Scientist: The target is an ATP-binding cassette domain-containing protein from Enterococcus faecium, and the sequence may be one domain of it.
Target sequence: MKICSNEKIAIVGASGSGKSTLLKIISCLYKPTSGEIYYDYLNVKDVRLHDLREHIGIVLQENVLFNGTFKENILMGRKYSDEEIMESIKVANLEELLSSFPLGLETRISESGHNLSGGQRQKTSIARTIISDPKIIFMDEPTSALDNISEKIVMNNLFKVCSTMIVVAHRLSMIQHFHKIIVMDHGRIVAIGTHRELIENSFYYKKLYEKNEKE
Starting minibinder sequence: MQYYFDIEGAESAYAVKAGSLVFLFAMVDDDPYLKIVPDPDNDLTKEDMKELMEEFVEEIERER

The two are predicted to dock like this:
């Protein structure tokens, strides 16, 4: 069994700490090192980073859809089979929405996704990201607009199909399913461990978890 | 802050420092790997990160 793959990691803590960490990772992965010379995308660093980026999926809290069909919003100009599209829809728990569409995959999405709920937009963003079968996935509160039942379904599906997954989580309802939890406060590490270890060994985490359950 | 390393056994190797966390990315045999290393005192140097990456790639190769 390969190590360092297939890990499910949560980053939790005071509002903004995990998101700031995620944004720094994204910025570094998608921008060149300062002072590097570019020759289009033939730059050696960009070629090697390009290979890594093709294996990384990113789901942001902001769920931007565009004018086009439902299918086009998932594909984003990439080429996948109808079977691959349907699998991404199944994982994202969008089958019921698709069945409600009179034109199915060809149903048009209005400007910025206004004809979809926030939760439906979140699920569409997930389908868009997972269709490429990325080996490493970063997610920023990917289920924040979903009810508890939908969240459980989507997260369980993601745990089954994703290899390495790093989730910035505000809601802690599914936190026990992560292999490792990184507790952060103001950009600093407070504690690391499993949920069980942290409940026993970190007063800060215990307070955070108990507060989250009340809210 | 980010660092690219030329590591024997890896097709590419990147370290990204985000707050008190260091993210080590490696491509080995067309598969991506990630290791997260805490740096609570914020004192890991570029050379320290290279050594960590070398160890990480060796771990990947042993566990394949």
């Amino acid at each position: 069994m390969k190590i360092c793959s297939n890990e499910k990691i949560a980053i939790v803590g005071a509002s903004g700490s995990g998101k700031s960490t995620l944004l720094k990772i994204i910025s570094c992965l998608y921008k060149p090192t300062s002072g590097e010379i570019y020759y289009d995308y033939l730059n050696v660093k960009d070629v090697r980073l390009h290979d890594l980026r093709e294996h990384i999926g990113i789901v942001l809290q902001e769920n931007v859809l565009f004018n086009g069909t439902f299918k086009e919003n998932i594909l984003m100009g990439r080429k996948y089979s109808d079977e691959e599209i349907m699998e991404s829809i199944k994982v994202a728990n969008l089958e019921e929405l698709l069945s409600s569409f009179p034109l199915g995959l060809e149903t048009r999405i209005s400007e910025s996704g206004h004809n979809l709920s926030g939760g439906q937009r979140q699920k569409t963003s997930i389908a868009r990201t997972i269709i490429s079968d990325p080996k490493i996935i970063f997610m920023d509160e990917p289920t924040s607009a979903l009810d508890n039942i939908s969240e459980k379904i989507v997260m369980n599906n993601l745990f089954k199909v994703c290899s390495t997954m790093i989730v910035v989580a505000h809601r802690l309802s599914m936190i026990q399913h992560f292999h490792k939890i990184i507790v952060m406060d103001h950009g600093r590490i407070v504690a690391i461990g499993t949920h069980r270890e942290l409940i026993e060994n970190s007063f800060y985490y215990k307070k955070l978890y108990e507060k989250n359950e009340k809210e | 802050m980010q660092y690219y390393f030329d590591i024997e056994g890896a097709e590419s190797a990147y370290a990204v420092k985000a707050g008190s966390l260091v993210f080590l990315f490696a491509m080995v045999d067309d598969d991506p790997y990630l290791k997260i290393v805490p740096d609570p005192d914020n004192d890991l140097t570029k050379e320290d990160m290279k050594e960590l990456m070398e160890e990480f790639v060796e771990e990947i190769e042993r566990e394949r």
Everything here is computed, not measured: a model predicts the structures, and each effect comes from comparing how it scores the interfaces.

The first step is F25I. The binder's Phe25, on its third strand, sits against the target's Leu29, Leu52, Ile56 and Phe138. What does isoleucine do there?

Colleague: The predicted effect is negative, so the starting design stays as the reference. The model gives no trustworthy placement for Ile25, so its contacts can't be read. Probably the smaller, non-aromatic side chain fills this greasy site less well.

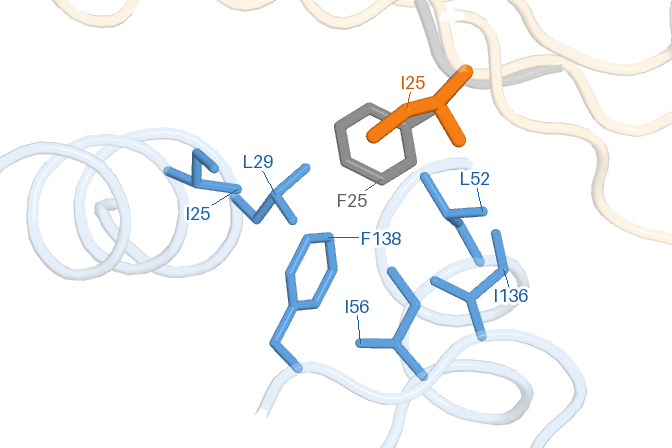
F25I, with the old side chain in gray, the new one in orange and target residues including Leu29, Leu52, Ile56 and Phe138 in blue. Only one of the repeated predictions is pictured each time, with dashes for its possible hydrogen bonds; the text goes by what most predictions agree on, which may be fewer bonds.

Scientist: Next is P32T, on the binder's fourth strand. Pro32 rests against the target's His55, Lys135 and Ile136. How does threonine fare?

Colleague: It is inferior by the score, and the reference is unchanged. Thr32 has no reliably modelled position either. One plausible factor is the loss of proline's rigid ring, which no other residue supplies.

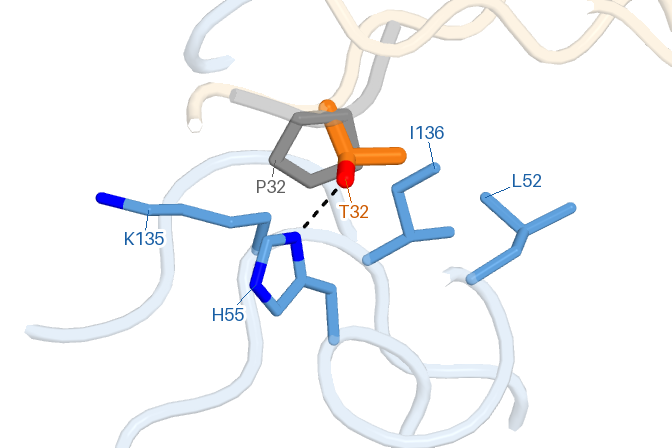
P32T, with the target's Leu52, His55, Lys135 and Ile136.

Scientist: The following step joins three mutations: I36H + D41E + R64I. In the binder, Ile36 on strand four meets the target's Ile9, Asp41 in a loop only grazes Arg188, and Arg64 at the far end has no lasting contact with the target. What happens?

Colleague: A large predicted loss, so all three are dropped. None of the new side chains is placed with confidence. Putting polar histidine where isoleucine met Ile9 is a likely contributor, but the step can't separate it from the other two mutations.

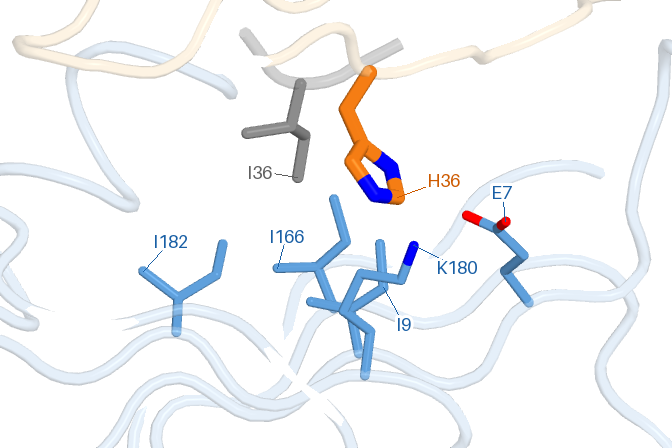
I36H, with the target's Glu7, Ile9, Ile166, Lys180 and Ile182.

Scientist: Back to position 25 with F25M. The reference still has Phe25 among Leu29, Leu52, Ile56 and Phe138 of the target. Is methionine an acceptable swap?

Colleague: Not by the score: the predicted effect is negative, and phenylalanine stays. The model is unsure where Met25 goes. Methionine is hydrophobic and fairly long, so what it lacks is the aromatic ring, and that may be what counts.

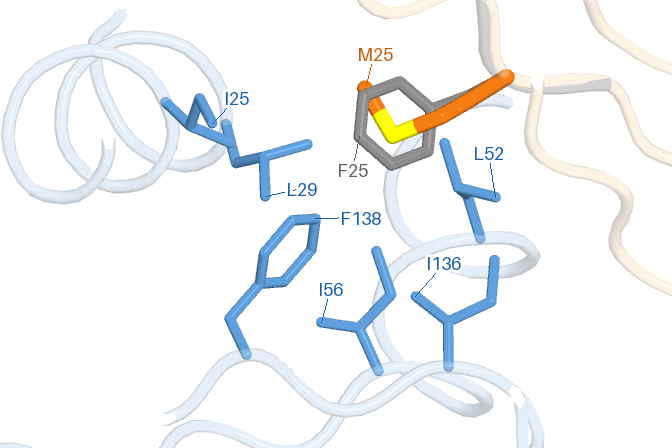
F25M, with target residues including Leu29, Leu52, Ile56 and Phe138.

Scientist: Now F23Y, also on strand three. Phe23 lies against the target's Thr21, Ile25 and Phe138, and tyrosine keeps the ring while adding a hydroxyl. What is the result?

Colleague: Far inferior by the score; the reference keeps Phe23. The variant's pose is too uncertain to yield contacts. The added polar group is probably poorly suited to a site lined by Ile25 and Phe138.

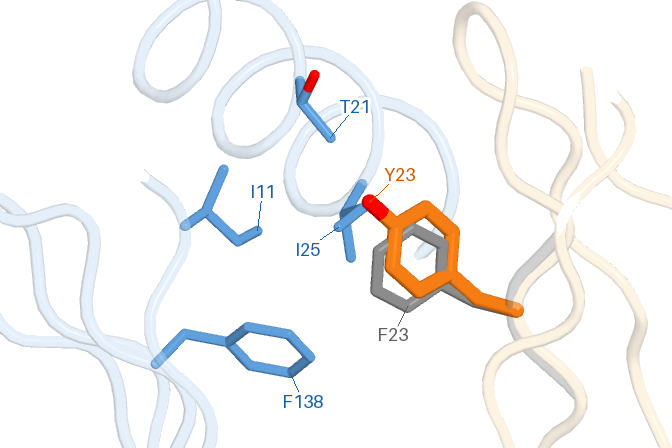
F23Y, laid onto the earlier design's pose, with the target's Ile11, Thr21, Ile25 and Phe138.

Scientist: Position 25 again, this time F25Q. It sets a polar amide where Phe25 meets Leu29, Leu52, Ile56 and Phe138 of the target. And the outcome?

Colleague: A large predicted loss, and the mutation is not kept. Again no dependable contacts emerge. Glutamine gives up both the ring and the hydrophobic character, which may be why it falls further than isoleucine or methionine did.

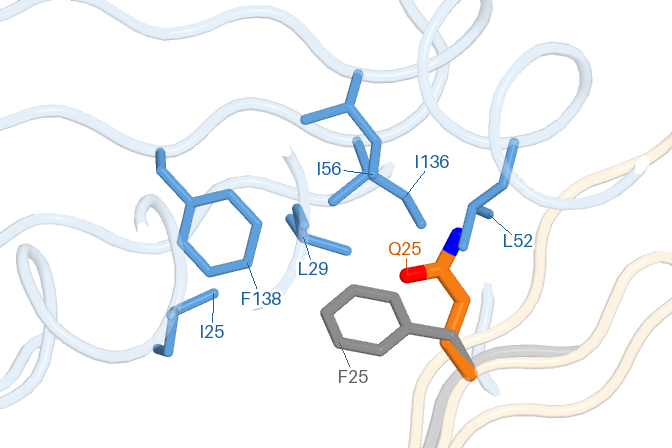
F25Q, laid onto the earlier design's pose, with target residues including Leu29, Leu52, Ile56 and Phe138.

Scientist: The next step is S20A + P32A + K50R. Binder Ser20, in a loop, pairs backbone to backbone with the target's Gly187 and touches Ile189. Pro32 contacts His55, Lys135 and Ile136, while Lys50, on the helix, has no steady partner. What does the trio do?

Colleague: The predicted effect is strongly negative, so the reference holds. The model commits to no position for any of the three. Alanine at 32 removes the proline ring, as threonine did, but the mutations came together and the blame can't be divided.

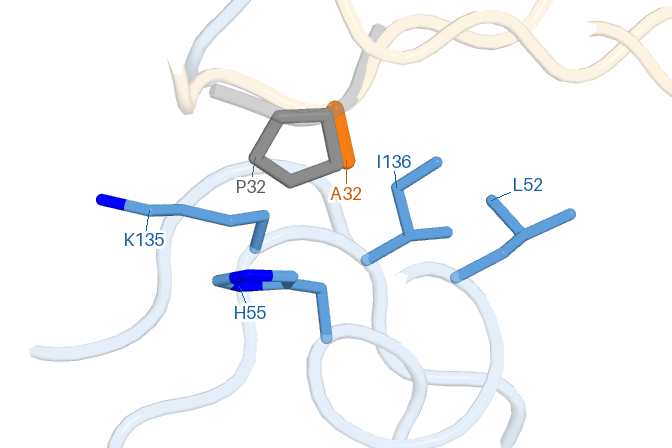
P32A, with the target's Leu52, His55, Lys135 and Ile136.

Scientist: Then D30F, in a binder loop where Asp30 makes only slight contact with the target's His55. Does a large aromatic change anything?

Colleague: Hardly: the score is about level, and the reference stays as it was. Phe30 touches His55 just as lightly, and neighboring Pro32 loses its contact with Ile136. The extra bulk apparently finds no new surface to cover.

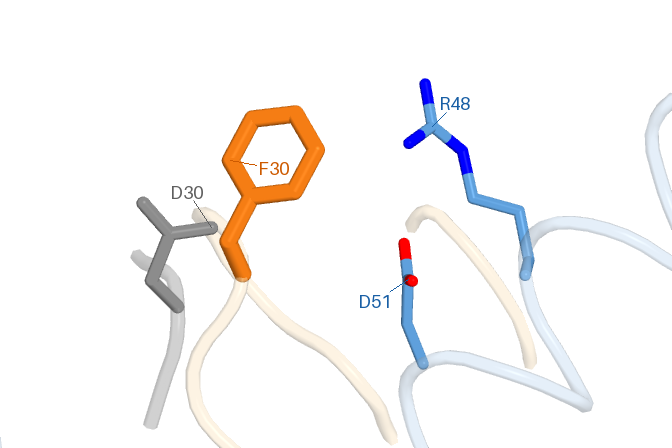
D30F, with the target's Arg48 and Asp51.

Scientist: Now V16I, on the binder's second strand. Val16 sits against the target's Ile25 and Cys28, and isoleucine is one carbon larger. What is the effect?

Colleague: Positive, and the design with Ile16 becomes the new reference. Ile16 keeps Ile25 and Cys28 and also reaches Leu29. The extra carbon probably adds hydrophobic contact.

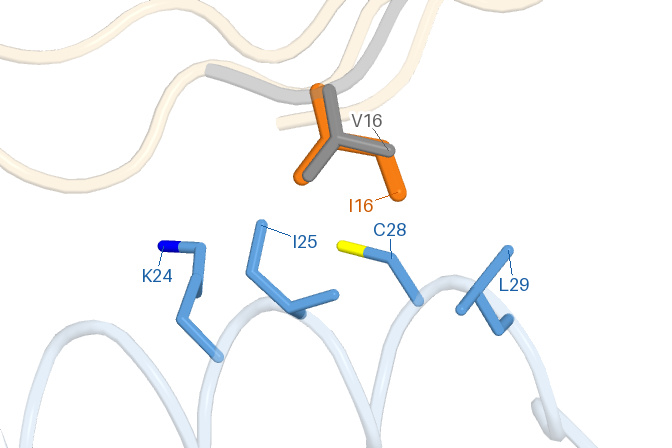
V16I, with the target's Lys24, Ile25, Cys28 and Leu29.

Scientist: From that reference comes G19D. Gly19 is in a binder loop, has no side chain to offer, and only brushes the target's Gly187. What does aspartate do?

Colleague: It is superior by the score, so Asp19 joins Ile16 in the reference. It forms a salt bridge with the target's Lys24, hydrogen-bonds to Thr21 and touches Gly187. Elsewhere, Phe25 gains Ile136 and Glu63 gains Ile3, while Ala18 gives up Thr21 and Lys24, and Phe23 gives up Thr21. The opposite charges of Asp19 and Lys24 are the likeliest source of the gain.

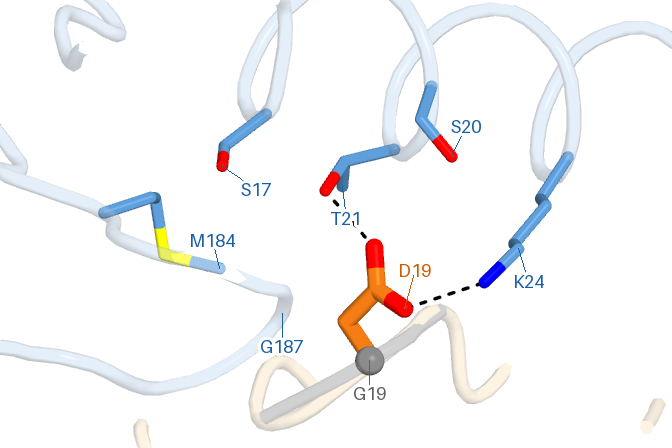
G19D, with target residues including Thr21, Lys24 and Gly187.

Scientist: Next, Y14L + P32L + E63N. In the current reference, the binder's Tyr14 on strand two lies against the target's Leu49, Pro32 meets His55 and Lys135, and Glu63 on the helix touches Lys2 and Ile3. How does this combination score?

Colleague: Far below the reference, which is retained. No new contacts can be read with confidence. Glu63 is negatively charged and near Lys2, so neutral asparagine may cost something, but this step alone can't assign the loss.

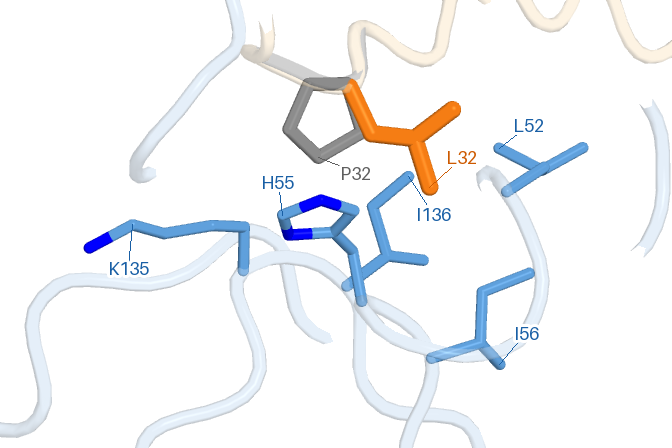
P32L, laid onto the earlier design's pose, with target residues including Leu52, His55, Lys135 and Ile136.

Scientist: P32L then appears by itself, with Pro32 still against the target's His55 and Lys135. What does leucine do alone?

Colleague: A predicted loss, though a smaller one than the combination's, so proline remains. Oddly, Leu32 contacts more of the target: Leu52, His55, Ile56 and Ile136. Tyr14 also gains Leu52, Phe23 regains Thr21, and Asp31 forms a salt bridge with Lys135, while Met27 loses Leu52. The contacts therefore don't explain the drop; losing proline's rigidity is a possible reason.

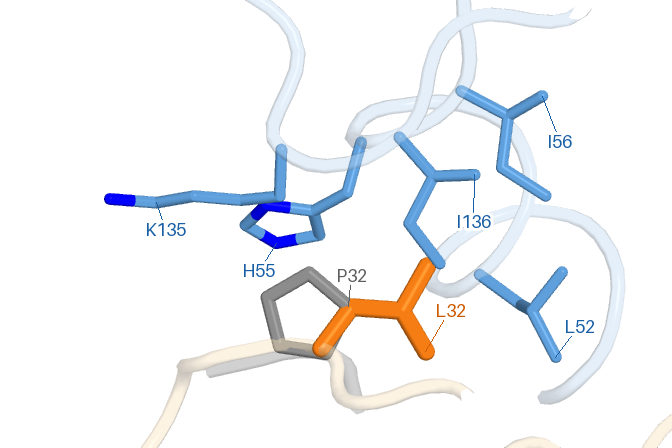
P32L, with the target's Leu52, His55, Ile56, Lys135 and Ile136.

Scientist: Another triple: Y14L + S20A + K35Q. Tyr14 sits against the target's Leu49. Ser20 pairs with Gly187 through its backbone, adds a side-chain hydrogen bond to that residue's backbone, and touches Ile189. Lys35, on strand four, has no steady contact. What is the verdict?

Colleague: The predicted effect is positive, and all three mutations enter the reference. Leu14 makes only light contact with Leu29, Leu49 and Leu52. Ala20 keeps the backbone pairing and Ile189 but loses the side-chain hydrogen bond, and Gln35 now touches Lys2. The whole pose shifts: Leu34 and Ile36 gain backbone pairing with Ser5 and Ile3, and Ile36 also rests on Ile3, while Tyr4 loses Arg48, Asp19 loses Thr21 as a packing neighbor, and Glu63 loses Ile3. The new backbone pairing may help, but no single mutation can be credited.

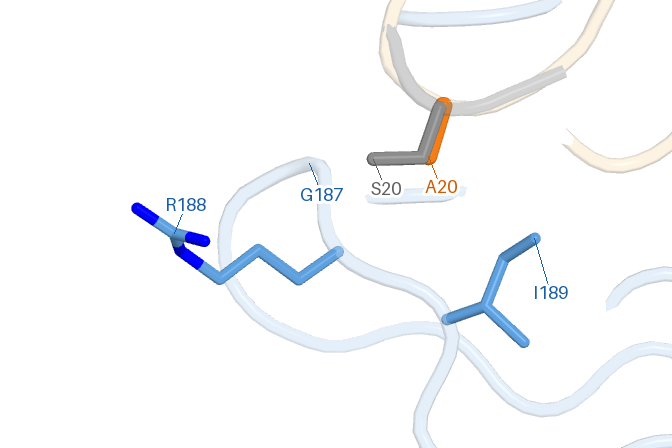
S20A, with the target's Gly187, Arg188 and Ile189.

Scientist: On that reference, F5L. Phe5 is on the binder's first strand and has no steady contact with the target. Does its identity matter?

Colleague: It seems to: leucine is inferior by the score, and Phe5 stays. Leu5 has no steady target contact either, so the interface offers no explanation. An effect within the binder itself is possible, but the contacts can't show it.

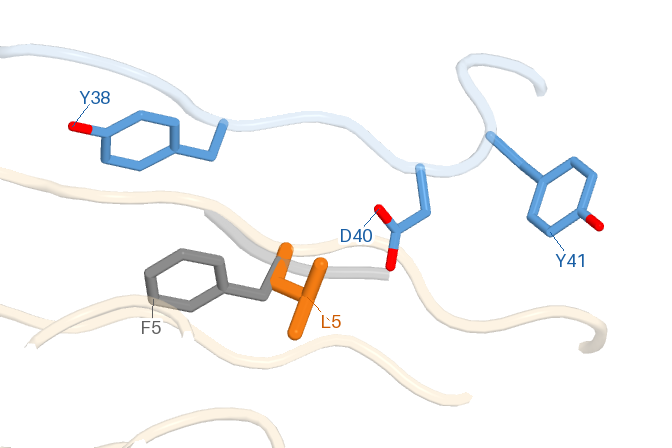
F5L, with the target's Tyr38, Asp40 and Tyr41.

Scientist: Next is L34V, on strand four. Leu34 pairs with the target's Ser5 through its backbone and lies against Ile136 and Ile166. Is valine, one carbon shorter, enough?

Colleague: No, the predicted loss is large, and leucine is kept. Val34 still meets Ile136 but loses Ile166 and the pairing with Ser5, and the pose shifts. The shorter side chain probably can't fill the same space.

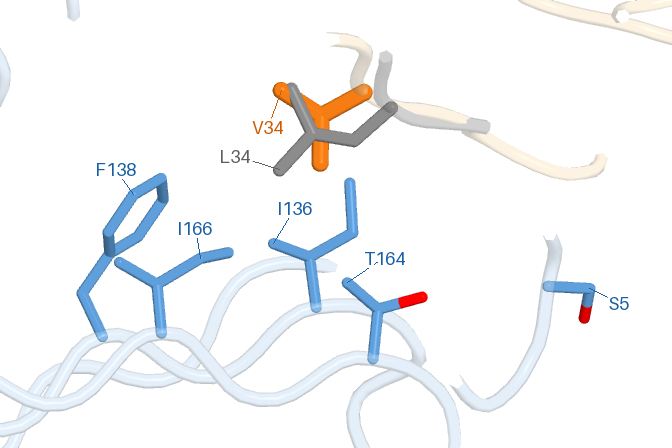
L34V, with the target's Ser5, Ile136, Phe138, Thr164 and Ile166.

Scientist: And L34H, at the same position, with Leu34 still contacting Ser5, Ile136 and Ile166 of the target?

Colleague: Far inferior by the score as well, so the reference stands. His34 gets no confident placement. A polar ring is likely a poor match for the two isoleucines.

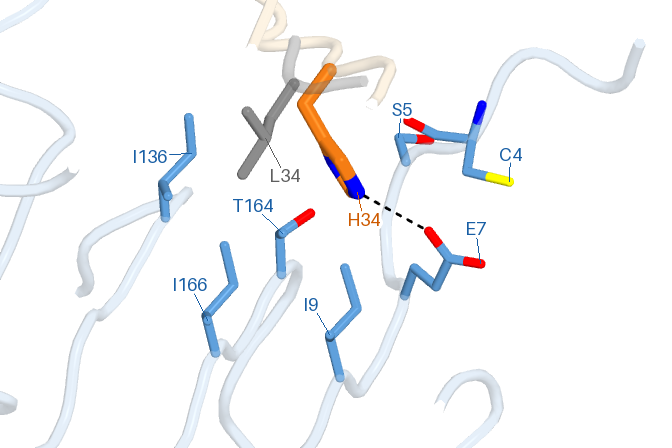
L34H, with target residues including Ser5, Ile136, Thr164 and Ile166.

Scientist: Which design is the best overall, then?

Colleague: The one carrying V16I, G19D, Y14L, S20A and K35Q, which is predicted to be far superior to the start.
Final binder sequence: MQYYFDIEGAESALAIKADALVFLFAMVDDDPYLQIVPDPDNDLTKEDMKELMEEFVEEIERER

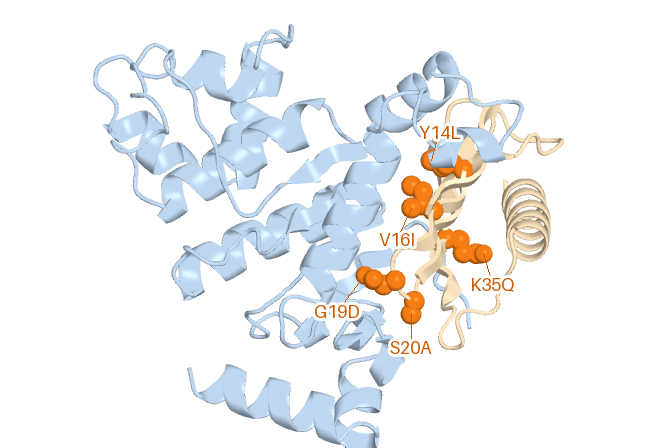
The whole final complex, with the target in pale blue, the binder in pale orange and the side chains that differ from the start as orange spheres.

Scientist: So what does this target want from a binder?

Colleague: The predictions favor a hydrophobic center on the binder's strands. Position 25 wants phenylalanine against Leu29, Leu52, Ile56 and Phe138: isoleucine and methionine lose, and glutamine loses more. Position 23 also wants phenylalanine, without tyrosine's hydroxyl. Position 34 wants leucine beside Ile136 and Ile166, since both valine and histidine cost a lot. At position 16, isoleucine is favored over valine next to Ile25, Cys28 and Leu29.

At the edge, position 19 favors a negative charge facing Lys24. Position 32 favors proline: threonine and leucine each lose alone, and alanine loses in company. Phe5 is worth keeping, though the contacts don't say why, while position 30 looks indifferent to the one swap tried.

Some lessons stay tentative. Leucine at 14, alanine at 20 and glutamine at 35 are favored only as a set, and histidine at 36 is doubtful because it was tried only alongside other changes. Above all, the predictions advise against polar groups in the hydrophobic center, and against judging a mutation by its number of contacts, since P32L gains several and still scores worse.